# Side chains at a nanobody interface with an eL8-family protein

The target's N-terminal methionine offered a binder two things: a flexible, nonpolar side chain to pack against and a backbone available for hydrogen bonds. It lay near a strand edge on a ribosomal protein eL8/eL30/eS12/Gadd45 domain-containing protein from Bacillota. The binder was a 122-residue nanobody.

Target sequence: MKLEELKNLNKVIGTKQTARALKEEKLQYVIIAKDADERVVKNTQEIANEKNVEVVYVESMQQLGSACGIQVKAATVGILK

Starting nanobody: EVQLLESGGGEVQPGGSLRLSCAASGFWVSSVIMSWYRQAPGKQREWVSTIFRLGRTNYAESVKGRFTISRDNAKNTLYLQMSSLRAEDTAVYYCAKSYGNYLPTYDSEPSWGQGTLVTVKP

Folding the sequences together gives this model.
């Protein structure tokens, strides 16, 4: 799967929304931009690891935001079950 | 050296089944994101299915319930079990390997295999 195919998947956009969805066990996997501020994404990464949820990466927040069809950068996206 | 070799393609009647294999060398299939893609004549290559490092799978809507992606880590081989085949499934099928745990992009292509042809007769 390439990042650009994300638009065809049900998803939540944003670090807070992804962390909430992780706690509610609604996610198949999480995508995190590697250039995101570590302080912003750390909690979400920890919850994903605790829940044994796949974490995959992309290089930049700009790429991730664009793949989701938004006009702003995105640090984290969660792919719904 | 990274190598991906697809096999198992052939001709089949509608409703039939085939299993595709992708033998990998130079890396472990369990250490990366593995995918199947297909390209019908005159069309763009389209995503079919993905298996992630921890084993989570994902499918394109057009194949959901009919195709199953799997891997055999001991044989270092990726599989695609195809059932209830239709004429629109006719395509060259490619396996693809990501770079580590990063999703490929159109600017950062995966490693591709050579492809194996699946033909579903009308």
């Amino acid at each position: 799967m390439k990042l650009e195919e994300l638009k065809n998947l049900n998803k939540v956009i944003g670090t807070k929304q992804t962390a909430r969805a992780l706690k509610e066990e609604k996610l198949q996997y999480v995508i995190i931009a590697k250039d995101a501020d570590e302080r912003v994404v750390k909690n979400t990464q920890e919850i994903a690891n605790e829940k044994n949820v796949e974490v995959v990466y992309v290089e930049s927040m700009q790429q991730l935001g664009s793949a989701c069809g938004i006009q702003v950068k995105a640090a984290t996206v969660g792919i719904l079950k | 050296e990274v190598q991906l070799l697809e096999s198992g393609g052939g001709e089949v009647q509608p409703g039939g089944s085939l299993r595709l294999s992708c033998a990998a060398s130079g890396f472990w299939v369990s250490s990366v994101i593995m995918s199947w893609y297909r390209q019908a004549p005159g069309k763009q290559r389209e995503w079919v299915s993905t298996i992630f490092r921890l084993g989570r799978t994902n499918y394109a809507e057009s194949v959901k319930g009919r195709f199953t992606i799997s891997r055999d880590n001991a044989k270092n081989t990726l599989y695609l079990q195809m059932s209830s085949l239709r004429a629109e499934d006719t395509a060259v099928y490619y396996c693809a390997k990501s770079y580590g745990n990063y999703l490929p992009t159109y600017d950062s292509e995966p490693s591709w295999g050579q492809g194996t042809l699946v033909t579903v007769k009308p």

All structures and changes in binding described here were computed, not measured. Numbering runs sequentially along each chain, without an antibody scheme. Each trial made substitutions in the parent sequence, meaning the best binder so far, and was compared with it.

## Trial 1: L103Q

The sequence containing L103Q was predicted to bind far more loosely. In CDR3, L103 had packed against target M1, I31, V56 and V58 while pairing its backbone with target Y57. The variant had no reliable pose, but a polar amide probably suited this hydrophobic patch poorly.

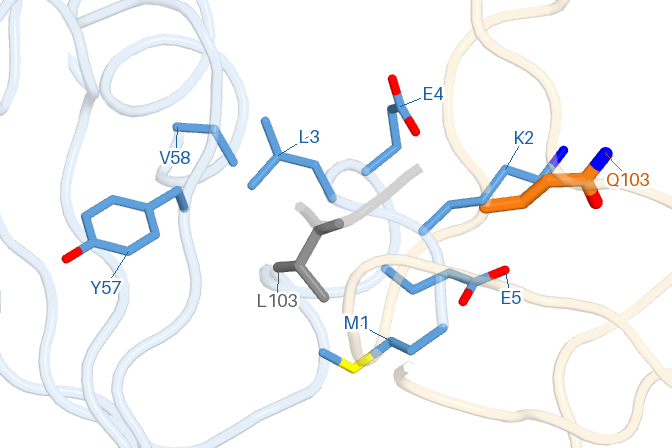
L103Q laid onto the parent pose, with the old side chain gray, the new one orange, and target residues including M1, Y57 and V58 blue. The close-ups each come from a single predicted structure, whose polar contacts are dashed; the text counts only contacts that most of the models share.

## Trial 2: P104Q

The computed verdict on P104Q was detrimental. Glutamine kept this CDR3 proline's packing against target K2 and its backbone bond with target L3, although binder Y37 lost a hydrogen bond to target E5. The local contacts did not explain the decline; proline's rigidity may have helped shape the loop.

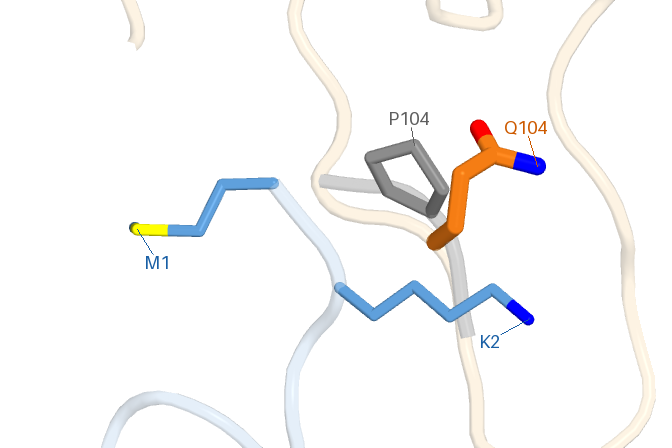
P104Q beside target M1 and K2.

## Trial 3: P104M and Y106M

The thing to know about P104M with Y106M is that the pair greatly weakened the predicted interaction. Binder P104 had met target K2 and L3, while binder Y106 had contacted target E4. No dependable pose emerged. Losing proline may again have loosened CDR3, but the two effects could not be separated.

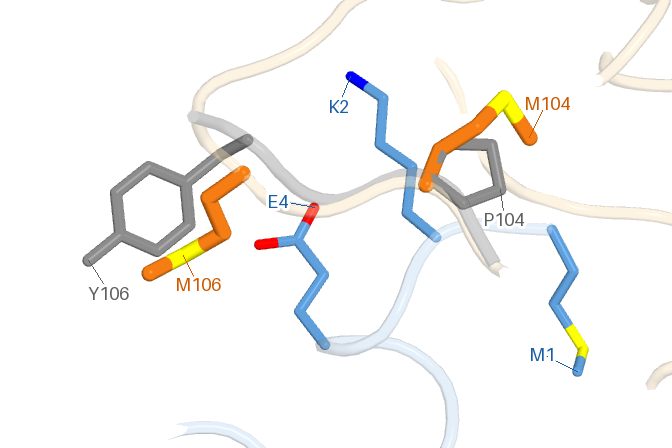
P104M and Y106M with target M1, K2 and E4.

## Trial 4: F52N

F52N was predicted to render the binder far less potent at binding than the parent sequence. The CDR2 ring had rested against target Y29, E54 and V56. Small, polar asparagine presumably could not cover that surface, though its placement was uncertain.

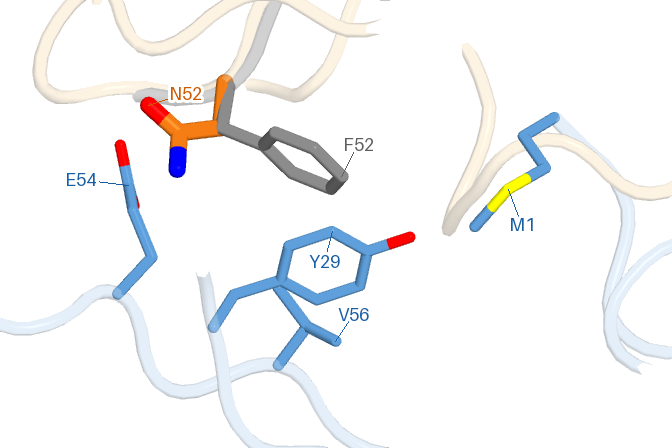
F52N laid onto the parent pose, near target M1, Y29, E54 and V56.

## Trial 5: L54K and Y102I

The sequence containing L54K and Y102I bound more loosely in the model. Binder L54 had held target E54 through packing and a backbone hydrogen bond, while binder Y102 had spanned target K34, Y57, V58 and E59. Isoleucine may have covered less of that patch, but the pose was unresolved and neither substitution was tested alone.

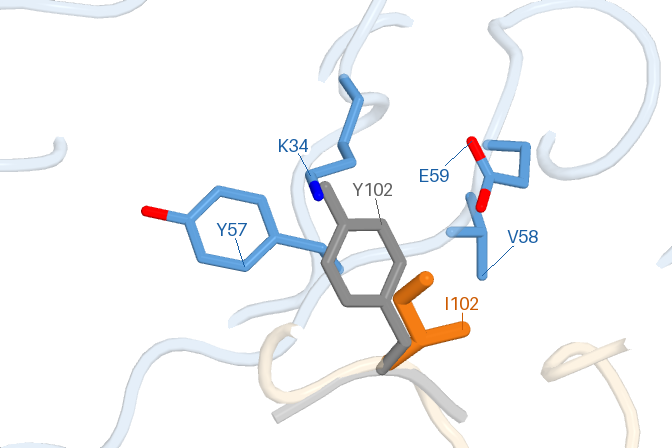
Y102I with target K34, Y57, V58 and E59.

## Trial 6: N101L

For N101L, the predicted effect was strongly detrimental. This CDR3 asparagine had hydrogen-bonded to the backbone of target V55, touched target V56 and paired backbones with target Y57. Leucine's side chain cannot form hydrogen bonds, a plausible handicap beside a strand edge, although the variant could not be placed reliably.

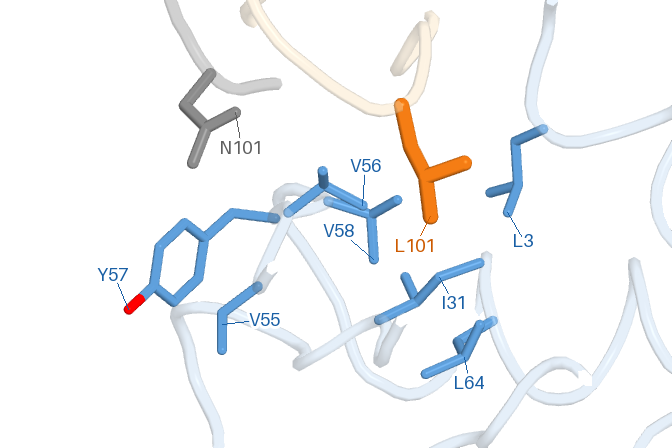
N101L laid onto the parent pose, near target V55, V56 and Y57.

## Trial 7: L54N and Y102I

Together, L54N and Y102I sharply weakened the predicted interaction. No trustworthy pose showed what became of the contacts around target E54 and Y57. This variant differed from that of trial 5 only at binder position 54, suggesting that lysine, with its longer aliphatic stem, replaced leucine better than asparagine did.

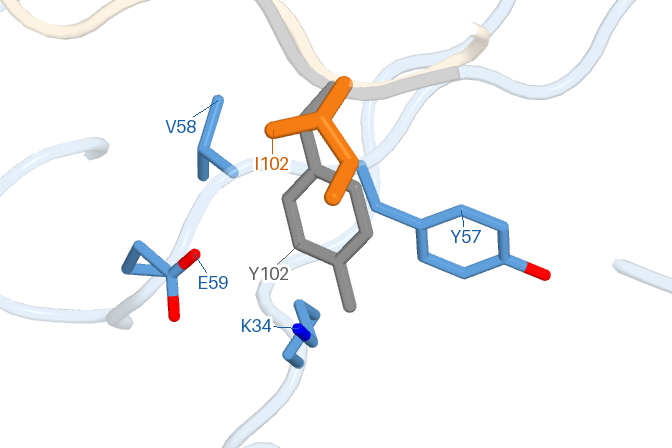
Y102I beside target K34 and Y57 through E59.

## Trial 8: S35R

S35R left the binder with far lower expected affinity than the parent sequence. The small CDR1 serine had hydrogen-bonded to the backbone of target M1, as had binder Y37 and T50. Arginine was probably too bulky for this crowded spot, though no firm pose confirmed it.

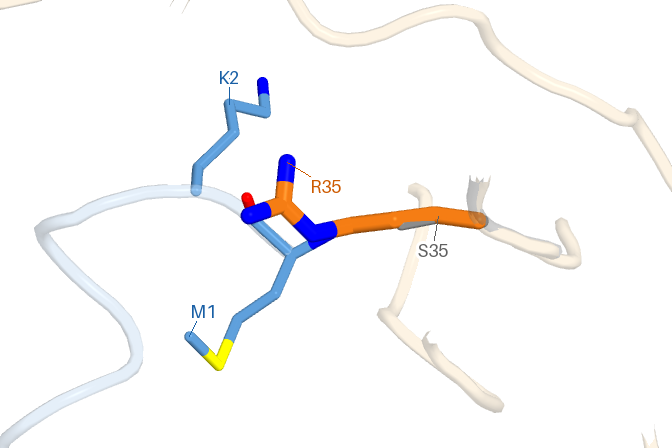
S35R laid onto the parent pose, next to target M1 and K2.

## Trial 9: T105H

The sequence containing T105H was modelled as binding much more loosely. In CDR3, threonine had leaned on target L3. Histidine's contacts were uncertain, but its ring may have fitted poorly where a compact side chain had sat.

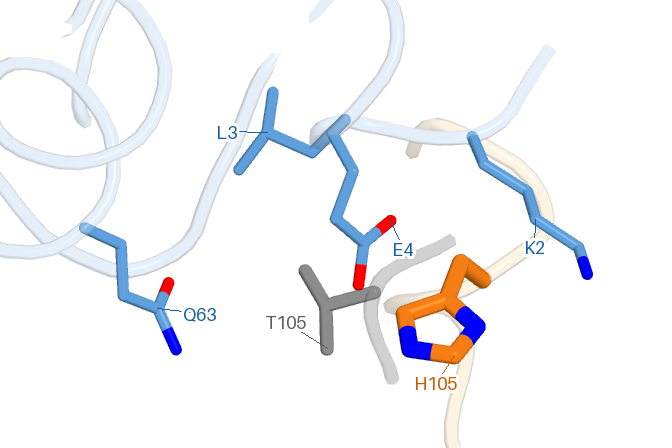
T105H with target K2, L3, E4 and Q63.

## Trial 10: Y106S

The computed verdict on Y106S was beneficial, and the variant became the parent sequence. Serine kept the backbone hydrogen bond to target E4 and replaced tyrosine's packing with a side-chain hydrogen bond. A short hydroxyl group may have suited that carboxylate better. The gain came even though binder Y37 lost its bond to target E5 and binder P104 its packing against target K2.

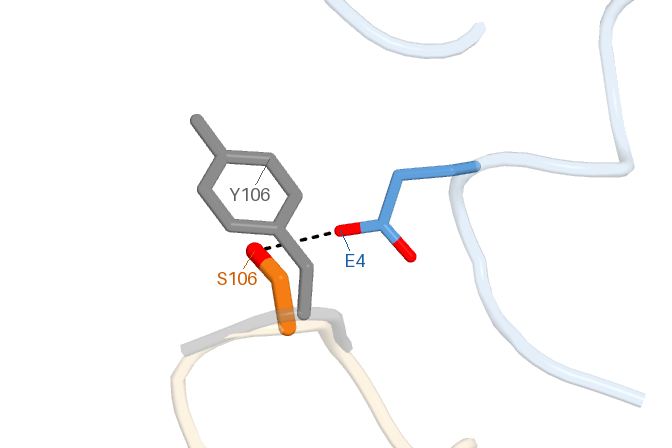
Y106S beside target E4.

## Trial 11: T105Y, D107S and E109W

The main point about T105Y, D107S and E109W is that together they greatly weakened the predicted interaction. Binder Y105 reached target L3, E4 and Q63, while position 107 gave up a marginal contact with Q63. At binder position 109, a salt bridge to target K2 gave way to a glancing touch on target M1.

Elsewhere, binder Y37 lost its hydrogen bond to target M1, and binder G55 and R56 lost theirs to target E54. The added CDR3 bulk may have shifted the whole nanobody.

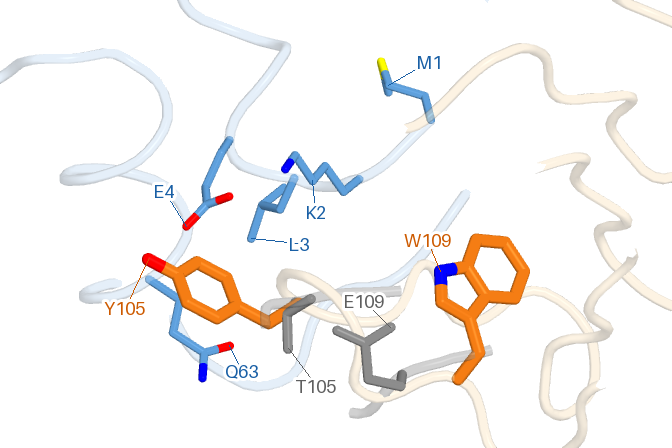
T105Y and E109W with target M1 through E4 and Q63.

## Trial 12: G55P and T57L

G55P with T57L was predicted to make the nanobody a less potent binder. In CDR2, position 55 lost its backbone bond to target E54, and R56 lost both its bond and its packing there. Binder position 57 only grazed target Q28 before and after. Proline lacks a backbone NH and restricts the turn, making it the likelier, though unproven, cause.

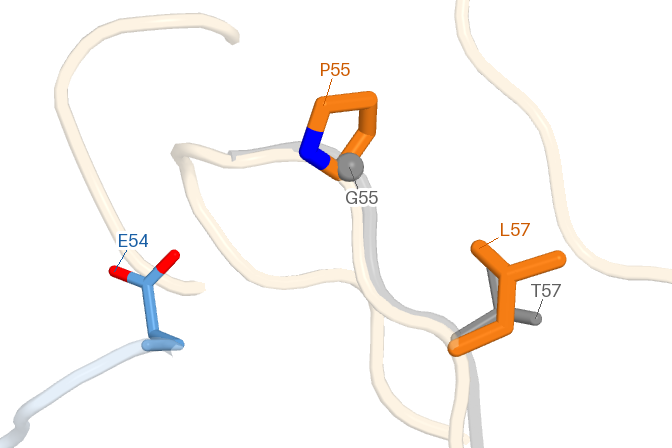
G55P and T57L near target E54.

## Trial 13: I33N and L103F

The sequence containing I33N and L103F was expected to bind far more loosely. Both original residues, in CDR1 and CDR3 respectively, had touched target V56, and the variant had no credible pose. Asparagine may have removed useful nonpolar surface, phenylalanine may have overfilled the leucine's niche, or both.

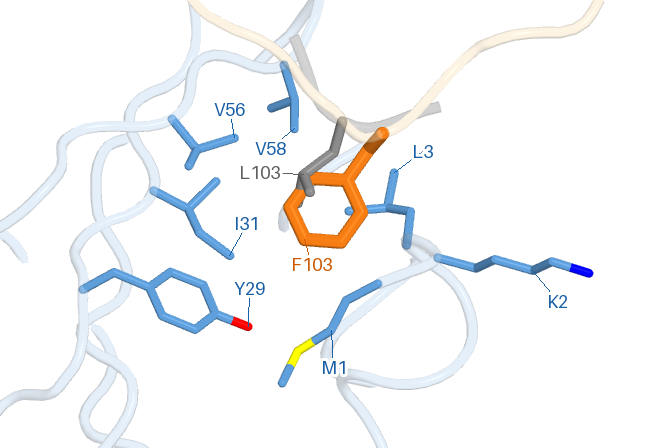
L103F among target residues including M1, I31, V56 and V58.

## Trial 14: R56P and Y102T

For R56P with Y102T, the predicted verdict was beneficial, and both entered the parent sequence. Binder R56 had bonded to and packed against target E54, whereas proline only brushed target Q28, Y29 and E54. Binder T102 traded tyrosine's broad coverage for packing and a hydrogen bond with target K34.

Binder R53 gained a salt bridge to target E54, binder N58 a hydrogen bond to target Q28, and binder T50 packing against target M1. Meanwhile binder I33 and N101 left target V56, and binder G55 lost its bond to target E54. A rearranged CDR2 may have outweighed those losses, but neither substitution was isolated.

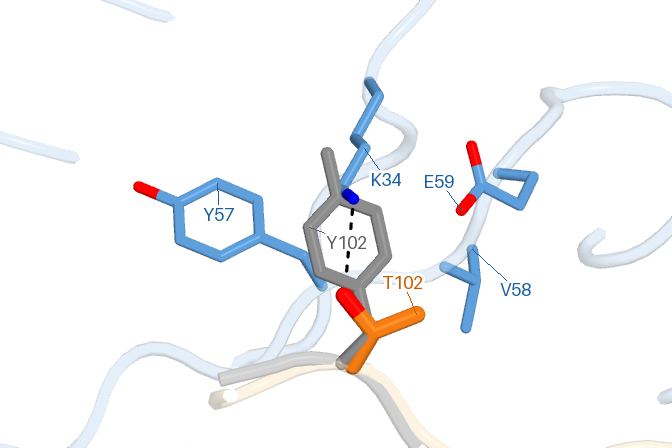
Y102T with target K34, Y57, V58 and E59.

## Trial 15: F52W

The thing to know about F52W is that it severely weakened the modelled interaction. Tryptophan kept target Y29 and V56 but exchanged target E54 for M1. Binder I33 regained target V56, and binder Y37 engaged target E5 while losing its bond to target M1. Packing also disappeared between binder N58 and target Y29, and between binder T102 and target K34. The larger ring probably displaced its neighbours.

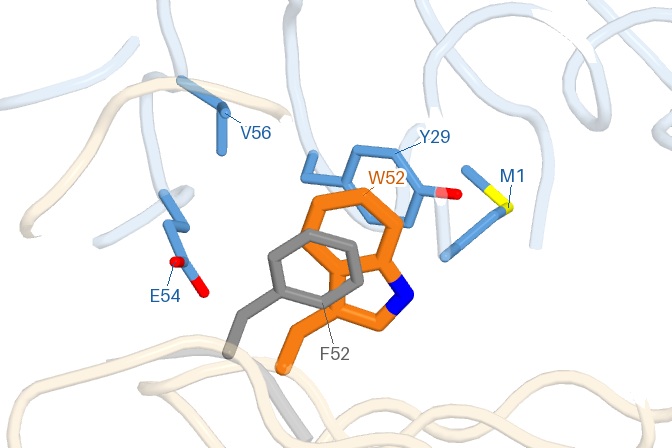
F52W with target M1, Y29, E54 and V56.

## Trial 16: L54K, T102Y and P110F

L54K, T102Y and P110F together raised the predicted affinity, and all three were kept. Binder K54 retained leucine's contacts with target E54 and added packing and a hydrogen bond with target N52. Binder Y102 again spanned target K34 and Y57 through E59, while binder F110 packed against target K2, which proline had scarcely reached.

The salt bridge to target K2 passed from binder E109 to D107. Binder I33 and L103 regained target V56 and I31 respectively, and binder N101 lost its bond to target V55. Broader packing plausibly helped, though no single substitution could be credited.

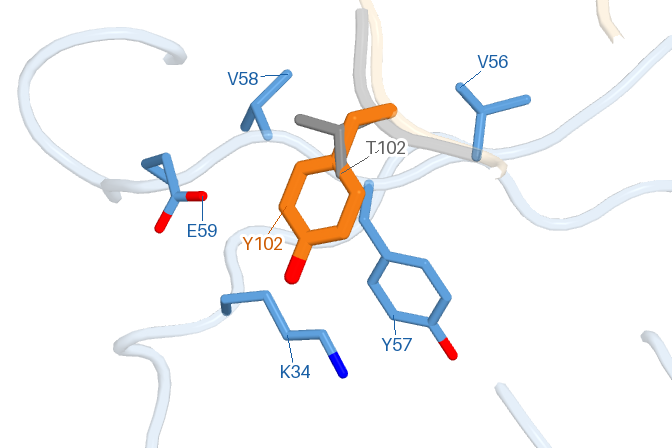
T102Y beside target K34 and V56 through E59.

## What the predictions favored

The best design carried L54K, R56P, Y106S and P110F, and was predicted to bind far better than the start, with a confidently modelled interface.

Final nanobody: EVQLLESGGGEVQPGGSLRLSCAASGFWVSSVIMSWYRQAPGKQREWVSTIFRKGPTNYAESVKGRFTISRDNAKNTLYLQMSSLRAEDTAVYYCAKSYGNYLPTSDSEFSWGQGTLVTVKP

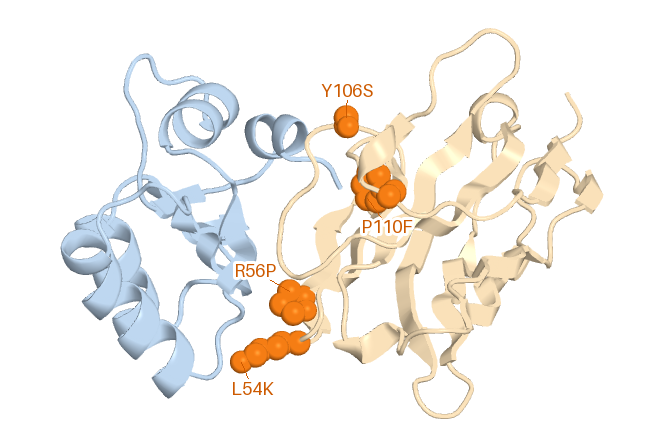
The final complex, with the target pale blue, the binder pale orange and side chains differing from the start as orange spheres.

The predictions favored a closely fitted hydrophobic centre: binder L103 against target M1, I31, V56 and V58, and binder F52 against target Y29 and V56. Around it, binder S35, Y37 and T50 bonded to the backbone of target M1, while binder N101 and P104 paired backbones with target Y57 and L3. CDR3 did best with compact threonine at 105 and small, polar serine at 106. Binder K54, P56, Y102 and F110 had support only in combinations, and threonine also appeared at 102 in an improved design.

The binder changes that the predictions disfavored were polar amides at 52 or 103, extra bulk at 35, 52 or 105, leucine at 101, loss of proline at 104 and, less certainly, proline at 55.